# Antibody Fv variants against the outer membrane usher protein FimD

Target, FimD from Enterobacterales (residues unprefixed): MLAHADGVTLSQPMNDTVVLIKAPGADNVRVENQTGVQTDWRGYAVLPYATEYRENRVALDTNSLADNVDLDDAVASVVPTHGAIVRAEFKAHVGLKLLMSLIYNGKPVPFGALVTSDDSQGSSIVADNGQVYLSGMPLAGKVRAKWGEGPNASCEASYSLPPENQNQTLSQLSTECR

Starting Fv (heavy chain H:, light chain L:, each numbered sequentially): VH: QVQLQESGPGLVKPSETLSLTCTVSGFSIRFAQWHWVRQAPGKGLEWLGVIGRSGRTYYNTPFTSRLTISVDTSKNQFSLKLSSVTAADTAVYYCARSEGDVITHWGQGTLVTVSS VL: EIVLTQSPDFQSVTPKEKVTITCRASQSVLDELHWYQQKPDQSPKLLIKHAKELESGIPSRFSGSGSGTDFTLTINSLEAEDAATYYCQQPLSAQPTFGQGTKLEIK

This is the structural model for those sequences.
């Protein structure tokens, strides 16, 4: 792995064009097909590249992600110009991975309900048996499920997990959604 | 609410090792990156180094031979050891938290004086 | 190493005045520049991230602009509580650097 004191200057040969991988939250992640290249503490890595003015696909190796990190998309495409630094940006979510079973009035929240949280990425969809997967979650928080219009087609659930759950790859819980 | 607090001796003799601990509360140390930054009296901010979520460390070049940053996840703490100190190492030492490349939270700072 | 040079080093200012602080990078840092405020005897506090993004809870009188090598922090209507030292910081290199600071004092 080539670590840089300056993300641009140390690895650049006589080519002036550089791809900067920017993946905040996804530090120490390997770049696919780039042996020895990993993101640093910022989630940054520098790629020398051969093809100016053409689409270049950049992929992070998801098998190298830490247990508490999830990516929206592991692949980005960039078109660098000569003499430019172009960014390949990735969104990472850092925090607990939760598999929640949401119960509304004694029944699972319906399949396809949209779940949101103030503390994490945008939205997630309820699967069978009221189950929803959420990443980037705190130990305690609140989620909202919606599956229609009106007062009987939405609910809110609060949860609180013990501190030891910070050491787990996945936390499973069932909670009442009111 | 995330809180960081530095602790350690305020006086260190020349040639000895400066040792500080930062205790993190309100946030799991496993979910962020942790920095040490110092400020000599009347001077600007100087970044010392960082430890990432994987435990990998990155140090400012002048300090690579003297600086060790480590994490104790069971105590939710991270630490600084700076060996072979001189009077030039007298400063206020801050621990700090970053999310990606942005430092978002700072400790209160602790003055360490290097004097014989 | 990327060197950040701030201007001015010191400025005596009057409340309600518009104040401009500059930061120049020795090489392009794109938009990767952050601004911190440090009041006397206090820790630094994040004001602006990525050149222009105001941190949550920071008053709207603060704004940032610039890209590449030249950046500006603006305080549109200075208040007495804004007396502090201001630092720019670049995180683009793996070893982040700070500017030397700009101290604002109230006249």
């Amino acid at each position: 792995m080539l670590a840089h004191a300056d993300g641009v200057t140390l690895s650049q040969p006589m080519n002036d064009t550089v791809v900067l991988i920017k993946a905040p939250g996804a530090d120490n992640v390997r770049v696919e097909n780039q042996t020895g290249v990993q993101t640093d503490w910022r989630g940054y890595a520098v790629l020398p590249y051969a093809t100016e003015y053409r689409e270049n696909r950049v992929a992070l190796d998801t098998n190298s992600l830490a247990d508490n990190v999830d990516l929206d998309d592991a692949v980005a495409s960039v078109v660098p110009t000569h003499g430019a630094i172009v960014r390949a940006e990735f969104k990472a979510h850092v925090g607990l991975k939760l598999l929640m079973s949401l119960i509304y009035n004694g029944k699972p929240v319906p399949f396809g309900a949209l779940v949101t949280s103030d503390d994490s990425q945008g939205s997630s969809i309820v699967a069978d048996n009221g189950q929803v997967y959420l990443s980037g979650m705190p130990l305690a928080g609140k989620v909202r499920a919606k599956w229609g219009e009106g007062p009987n087609a939405s609910c809110e659930a609060s949860y609180s997990l013990p501190p030891e759950n910070q050491n787990q790859t996945l936390s499973q819980l069932s909670t009442e959604c009111r | 609410q995330v809180q960081l607090q530095e602790s350690g001796p305020g006086l260190v003799k020349p040639s000895e090792t400066l040792s500080l601990t930062c205790t993190v509360s309100g946030f799991s140390i496993r979910f962020a990156q942790w920095h040490w930054v110092r400020q000599a009296p009347g001077k600007g901010l100087e970044w010392l180094g960082v430890i990432g979520r994987s435990g990998r460390t990155y140090y400012n070049t002048p300090f690579t031979s003297r600086l060790t940053i480590s994490v104790d996840t069971s105590k939710n703490q991270f630490s600084l050891k700076l060996s072979s100190v001189t009077a030039a190492d007298t400063a206020v030492y801050y621990c700090a938290r970053s999310e990606g490349d942005v430092i978002t939270h700072w400790g209160q700072g602790t003055l360490v004086t290097v004097s014989s | 190493e990327i060197v950040l040079t701030q201007s001015p080093d010191f400025q005596s200012v009057t409340p309600k005045e518009k104040v401009t602080i500059t930061c120049r990078a020795s090489q392009s840092v794109l938009d990767e520049l952050h601004w911190y405020q440090q009041k006397p005897d206090q820790s630094p506090k994040l004001l602006i991230k990525h050149a222009k993004e105001l941190e949550s809870g920071i008053p709207s009188r603060f704004s940032g602009s610039g890209s590449g090598t030249d950046f500006t922090l603006t305080i549109n209507s200075l208040e007495a509580e804004d007396a502090a030292t201001y630092y720019c910081q670049q995180p683009l290199s793996a070893q982040p650097t700070f500017g030397q600071g700009t101290k604002l004092e109230i006249k």

All structures and binding outcomes here come from computed models of the complex rather than from measurement.

## H:Q33->A and L:P96->R

This pair is predicted to be damaging relative to the starting design. H:A33 cannot keep the glutamine's hydrogen bond to the W41 backbone, and L:R96 trades proline's contact with W41 for a positive charge near R42. The pose shifts, and H:H35 also leaves W41. Charge repulsion and a looser hold on the tryptophan are both plausible causes.

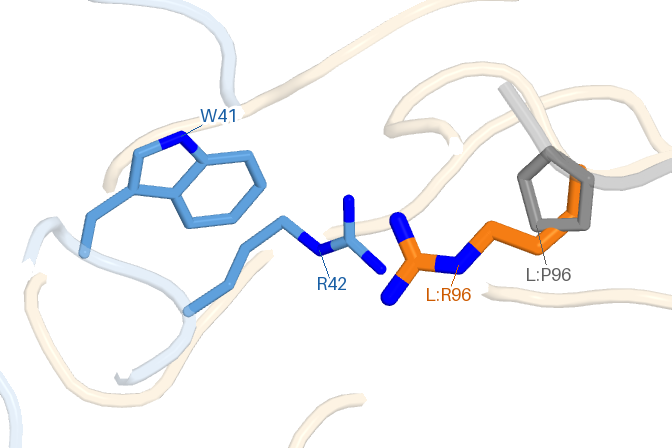
L:P96->R near W41 and R42, with the old binder laid onto the new pose, the old side chain gray, the new one orange and target residues blue. These views use one predicted model apiece and draw its polar contacts as dashes; some don't hold up in repeat predictions, and the text doesn't count them.

## H:R53->Y and H:Y58->R

Predicted binding is about unchanged, so the starting design remains the running best. H:Y53 still lies against G25, D27 and V94, but gives up the salt bridge to D27 and the hydrogen bond to G25. H:R58 stays on W41 and touches D6 instead of D40. Unless the mutations offset each other, a positive charge at H:53 seems dispensable.

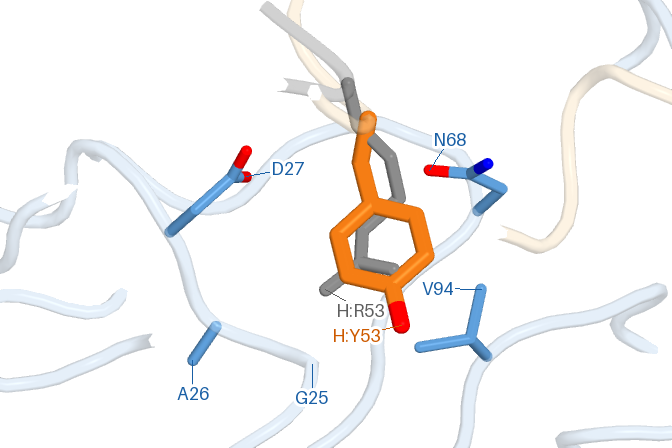
H:R53->Y beside G25, D27 and V94.

## H:Q33->N and H:R53->K

The variant comes out ahead in the prediction and becomes the running best. The shorter H:N33 keeps the hydrogen bond to the W41 backbone and now also rests against that residue. H:K53 preserves the D27 salt bridge, though not the hydrogen bond to G25. A closer fit around W41 may explain the gain, but neither mutation is tested alone.

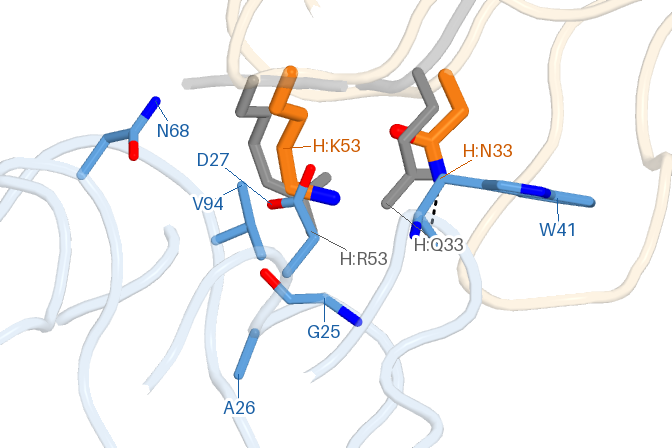
H:R53->K and H:Q33->N with G25, D27, W41 and V94.

## H:F31->Y, H:N33->V, H:H35->V and H:Y58->N

Together these make the modelled interaction much weaker. H:Y31 loses L96, H:V33 cannot form the side-chain hydrogen bond to W41, and H:V35 has no steady contact where histidine met W41. H:N58 retains W41 but loses D6 and D40. The cost probably reflects thinner packing at both the W41 loop and the L96 patch.

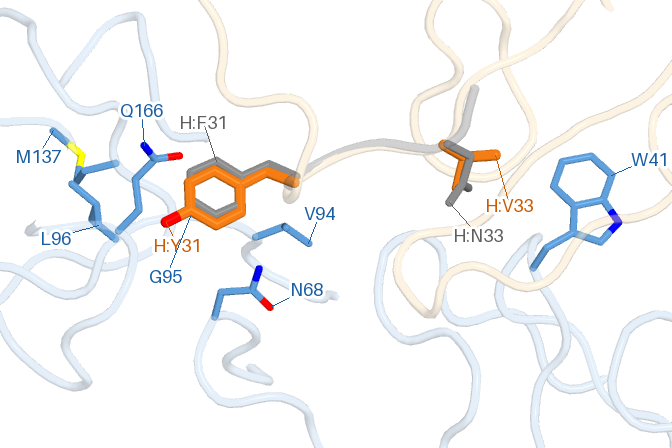
H:F31->Y and H:N33->V with W41, N68, V94 and L96.

## H:Y58->V and L:P96->N

This variant is expected to be a weaker binder than the running best. Both new side chains still touch W41, but valine lacks the tyrosine's reach to D6 and D40. That smaller footprint, or a polar amide replacing proline beside the tryptophan, could account for the decline despite new light-chain contacts with L10 and D6.

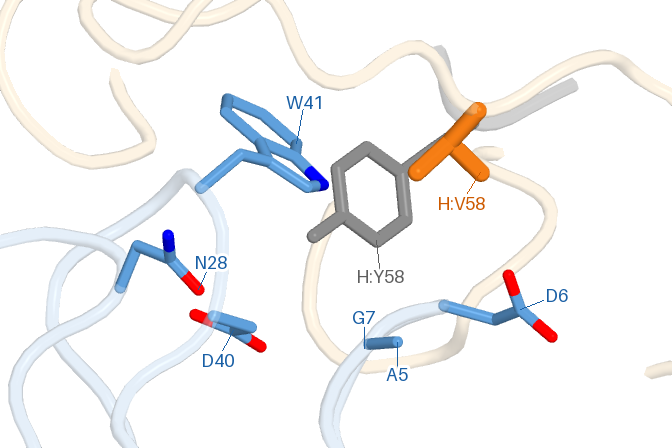
H:Y58->V near D6, D40 and W41.

## H:F31->R and H:D101->G

Predicted binding is far weaker with these mutations. H:R31 forms hydrogen bonds to the backbones of V94 and G136 but abandons N68 and L96. H:G101, with no side chain, loses the hydrogen bond to Y44 and only grazes W41 and R42. The new polar contacts apparently cannot replace what the ring and the carboxylate supply.

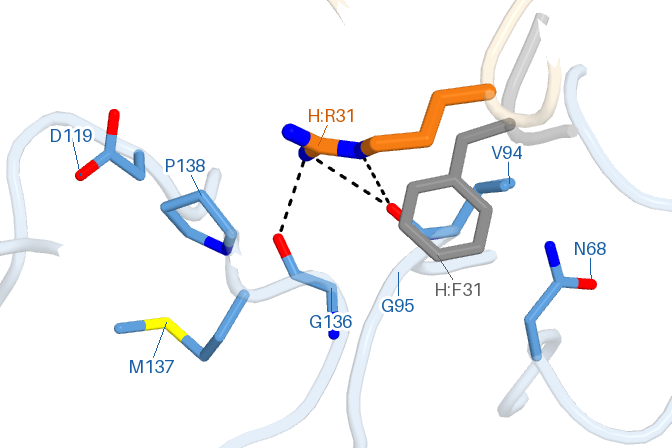
H:F31->R among N68, V94, G95 and G136.

## H:N33->S and L:E32->D

The pair is predicted to be tolerated, with no gain, and is not carried forward. H:S33 sits at the edge of contact with W41 and makes no hydrogen bond to it, while L:A94 regains a backbone bond there. The shorter L:D32 holds the salt bridge with K22 but loses R87, suggesting that this acid need not reach both.

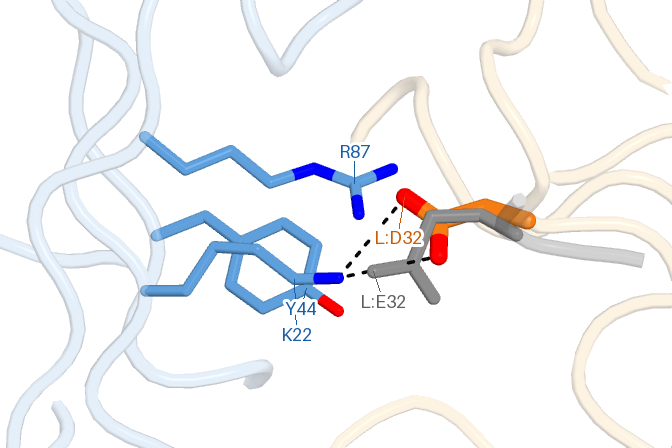
L:E32->D with K22, Y44 and R87.

## H:N33->V and H:D101->E

The modelled interaction gets stronger, and both mutations enter the running best. With its extra methylene, H:E101 reaches K22 for a salt bridge and lies along Y44 while keeping its hydrogen bond there. H:V33 touches W41 without a hydrogen bond, and L:A94 again bonds to that residue. The longer acid is an appealing explanation, although its effect is not separated from the valine's.

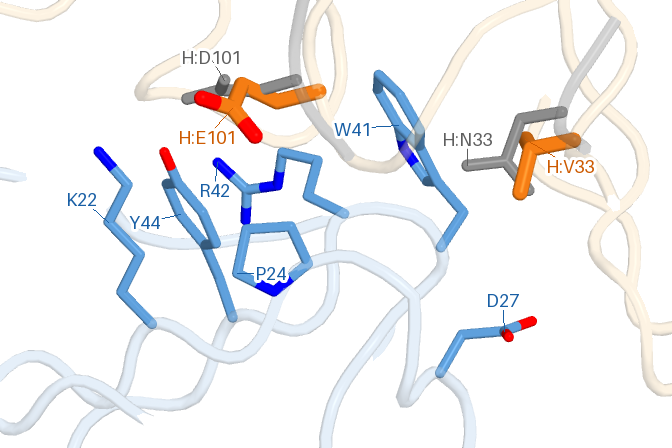
H:D101->E and H:N33->V with K22, W41, R42 and Y44.

## H:Y58->H and H:S98->F

This combination comes out behind in the prediction. H:H58 keeps W41 but loses D40. H:F98 makes real contact with W41, which serine only brushes, yet H:E101 loses its contacts with R42 and Y44 and leans on K22 and P24 instead. Added bulk may displace the glutamate, though the smaller ring at H:58 could equally be responsible.

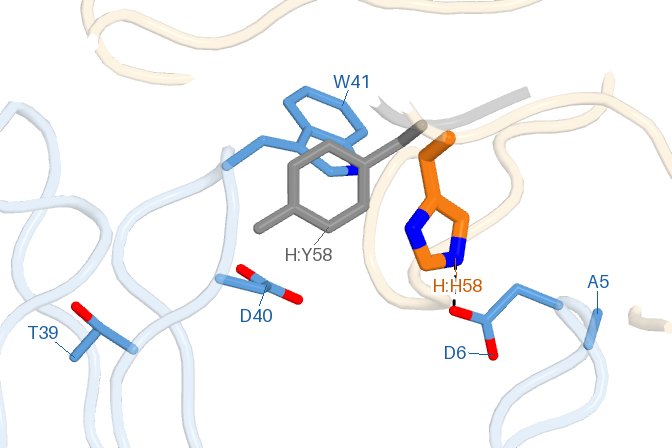
H:Y58->H near D6, D40 and W41.

## H:S28->L, H:S98->Y, L:S28->Y and L:P96->L

The variant comes out level in the prediction, leaving the running best in place. H:L28 exchanges a hydrogen bond to Q166 for packing against L139 and Q166. H:Y98 and L:L96 both meet W41, while L:Y28 hardly reaches L10. H:E101 again loses packing against R42 and Y44, so gains and losses may cancel. An aromatic ring at H:98 can evidently be accommodated in this setting.

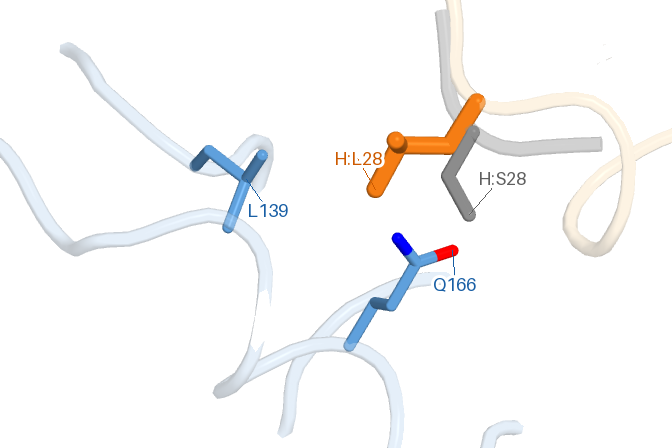
H:S28->L beside L139 and Q166.

## H:F31->R, H:H35->M, H:Y58->M and L:L30->Y

These mutations are predicted to be severely damaging. They replace the phenylalanine on the V94–L96 patch, the H:35 and H:58 rings around W41, and a leucine touching I85. The complex cannot be modelled with confidence, so contacts cannot show which change matters most.

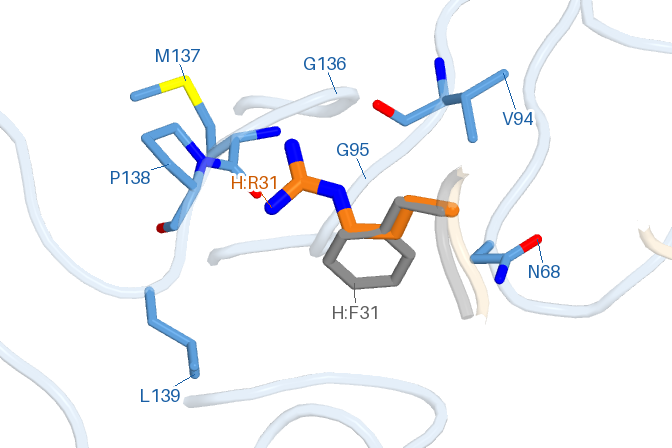
H:F31->R near N68, V94 and G95, with the variant laid onto the earlier design's pose.

## H:V50->I, H:S98->I, L:S28->T and L:E32->R

A much weaker binder is expected from this set. Both isoleucines contact W41, and L:T28 has no steady partner. L:R32 loses the salt bridges to K22 and R87 and the hydrogen bond to Y44, and brings positive charge close to R42. The pose shifts, rearranging the hydrogen bonds of H:R30. Charge reversal against a basic surface is the likeliest cause, though it is not isolated.

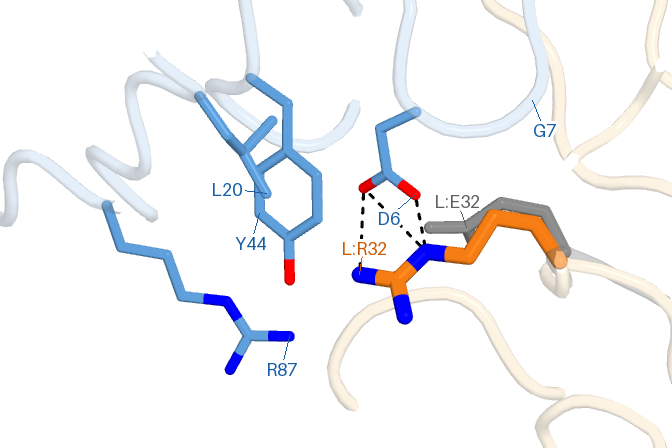
L:E32->R with L20, Y44 and R87, the old binder laid onto the new pose.

## H:V33->N, H:K53->I, L:P91->T and L:L92->F

This set is predicted to be advantageous and becomes the running best. H:N33 restores the hydrogen bond to the W41 backbone. H:I53 gives up the D27 salt bridge but fits against G25 and V94, while neighbouring H:S54 gains hydrogen bonds to D27. L:T91 and L:F92 keep their backbone bonds to R42, and L:E32 loses its bridge to R87. Nonpolar packing at H:53, with serine satisfying the aspartate, may suit this site, but the gain belongs to the whole set.

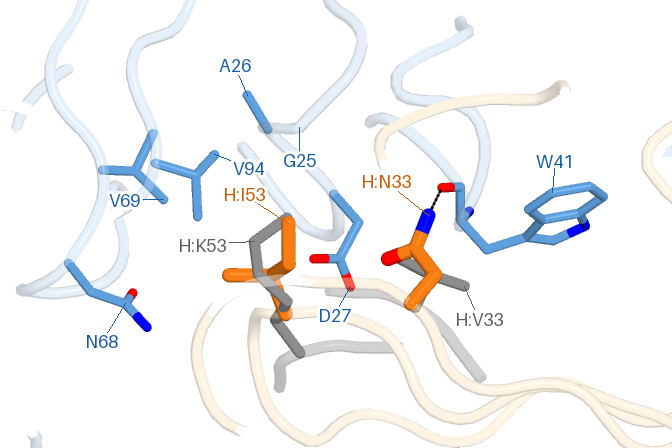
H:K53->I and H:V33->N with G25, D27, W41 and V94.

## H:F31->L and H:S98->D

Predicted binding is weaker for this pair. H:L31 still covers N68, V94 and G95 but falls short of L96 and Q166. H:D98, like serine, only skims W41, so it adds a charge with no evident target partner. Either change could contribute, and H:W47 and H:E101 also lose their respective contacts with W41 and R42.

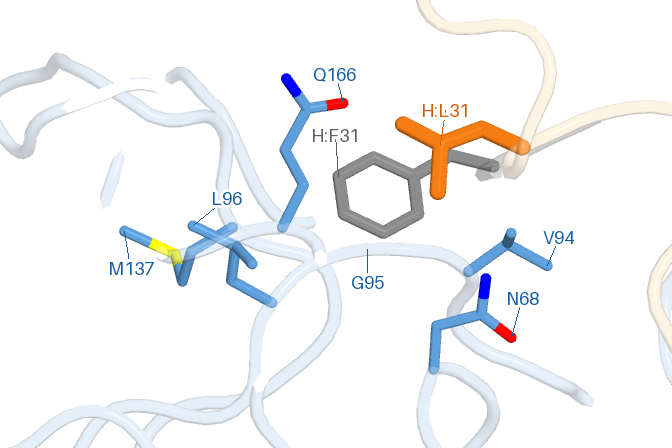
H:F31->L among N68, V94, L96 and Q166.

## H:S54->F and L:A94->S

The variant falls far behind in the prediction. H:F54 rests against N28 and A66 but forfeits the serine's hydrogen bonds to D27, and H:Y58 loses its bond to D27 as well. L:S94 keeps the backbone bond to W41 but no longer touches D6. Depriving D27 of polar partners is a plausible cause, although L:S94 may share the cost.

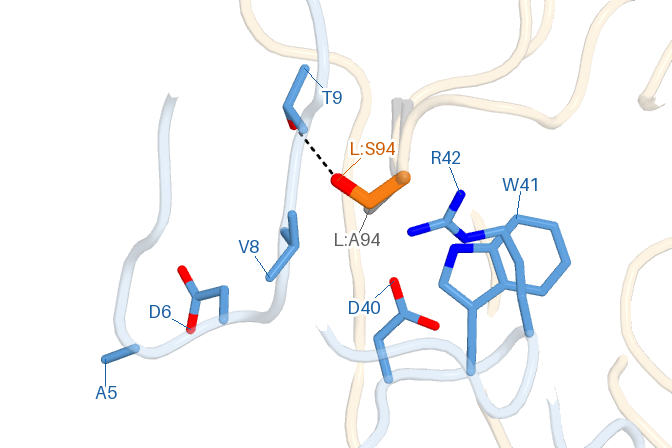
L:A94->S near D6, W41 and R42.

## The final design: H:Q33->N, H:R53->I, H:D101->E, L:P91->T and L:L92->F

The best design overall carries these mutations relative to the start. It is expected to be a much stronger binder, and its interface is modelled with confidence.

Final sequence: VH: QVQLQESGPGLVKPSETLSLTCTVSGFSIRFANWHWVRQAPGKGLEWLGVIGISGRTYYNTPFTSRLTISVDTSKNQFSLKLSSVTAADTAVYYCARSEGEVITHWGQGTLVTVSS VL: EIVLTQSPDFQSVTPKEKVTITCRASQSVLDELHWYQQKPDQSPKLLIKHAKELESGIPSRFSGSGSGTDFTLTINSLEAEDAATYYCQQTFSAQPTFGQGTKLEIK

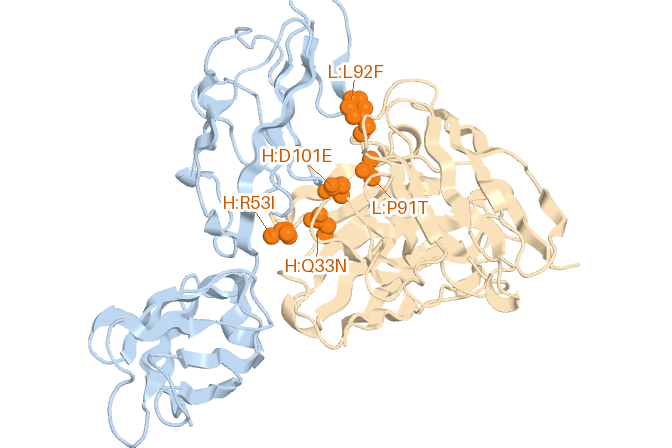
The whole final complex, with FimD pale blue, the binder pale orange and side chains that differ from the start as orange spheres.

## What FimD wants from a binder

The predictions favor enclosing W41 with H:H35, H:W47, H:V50, H:Y58 and L:P96, while the backbone at L:91, L:92 and L:94 hydrogen-bonds to R42 or W41. Asparagine suits H:33, although valine and serine also appear in variants that hold up. H:58 seems to need reach, from tyrosine or arginine, and L:96 a nonpolar side chain.

On the patch formed by N68, V94, G95 and L96, the models favor phenylalanine at H:31, since every variant replacing it falls behind. Near D27, they favor a side chain at H:53 that covers V94, charged or not, next to a small hydrogen-bonding residue such as H:S54. The basic region of K22, R42 and R87 is best met in the models by acids at L:31, L:32 and H:101, with the glutamates at the latter positions bonding to Y44.

The predictions argue against arginine at L:32 or L:96, removing the H:101 side chain, bulk at H:54, and shrinking the rings around W41. Because every variant combines mutations, these single-position preferences remain inferences.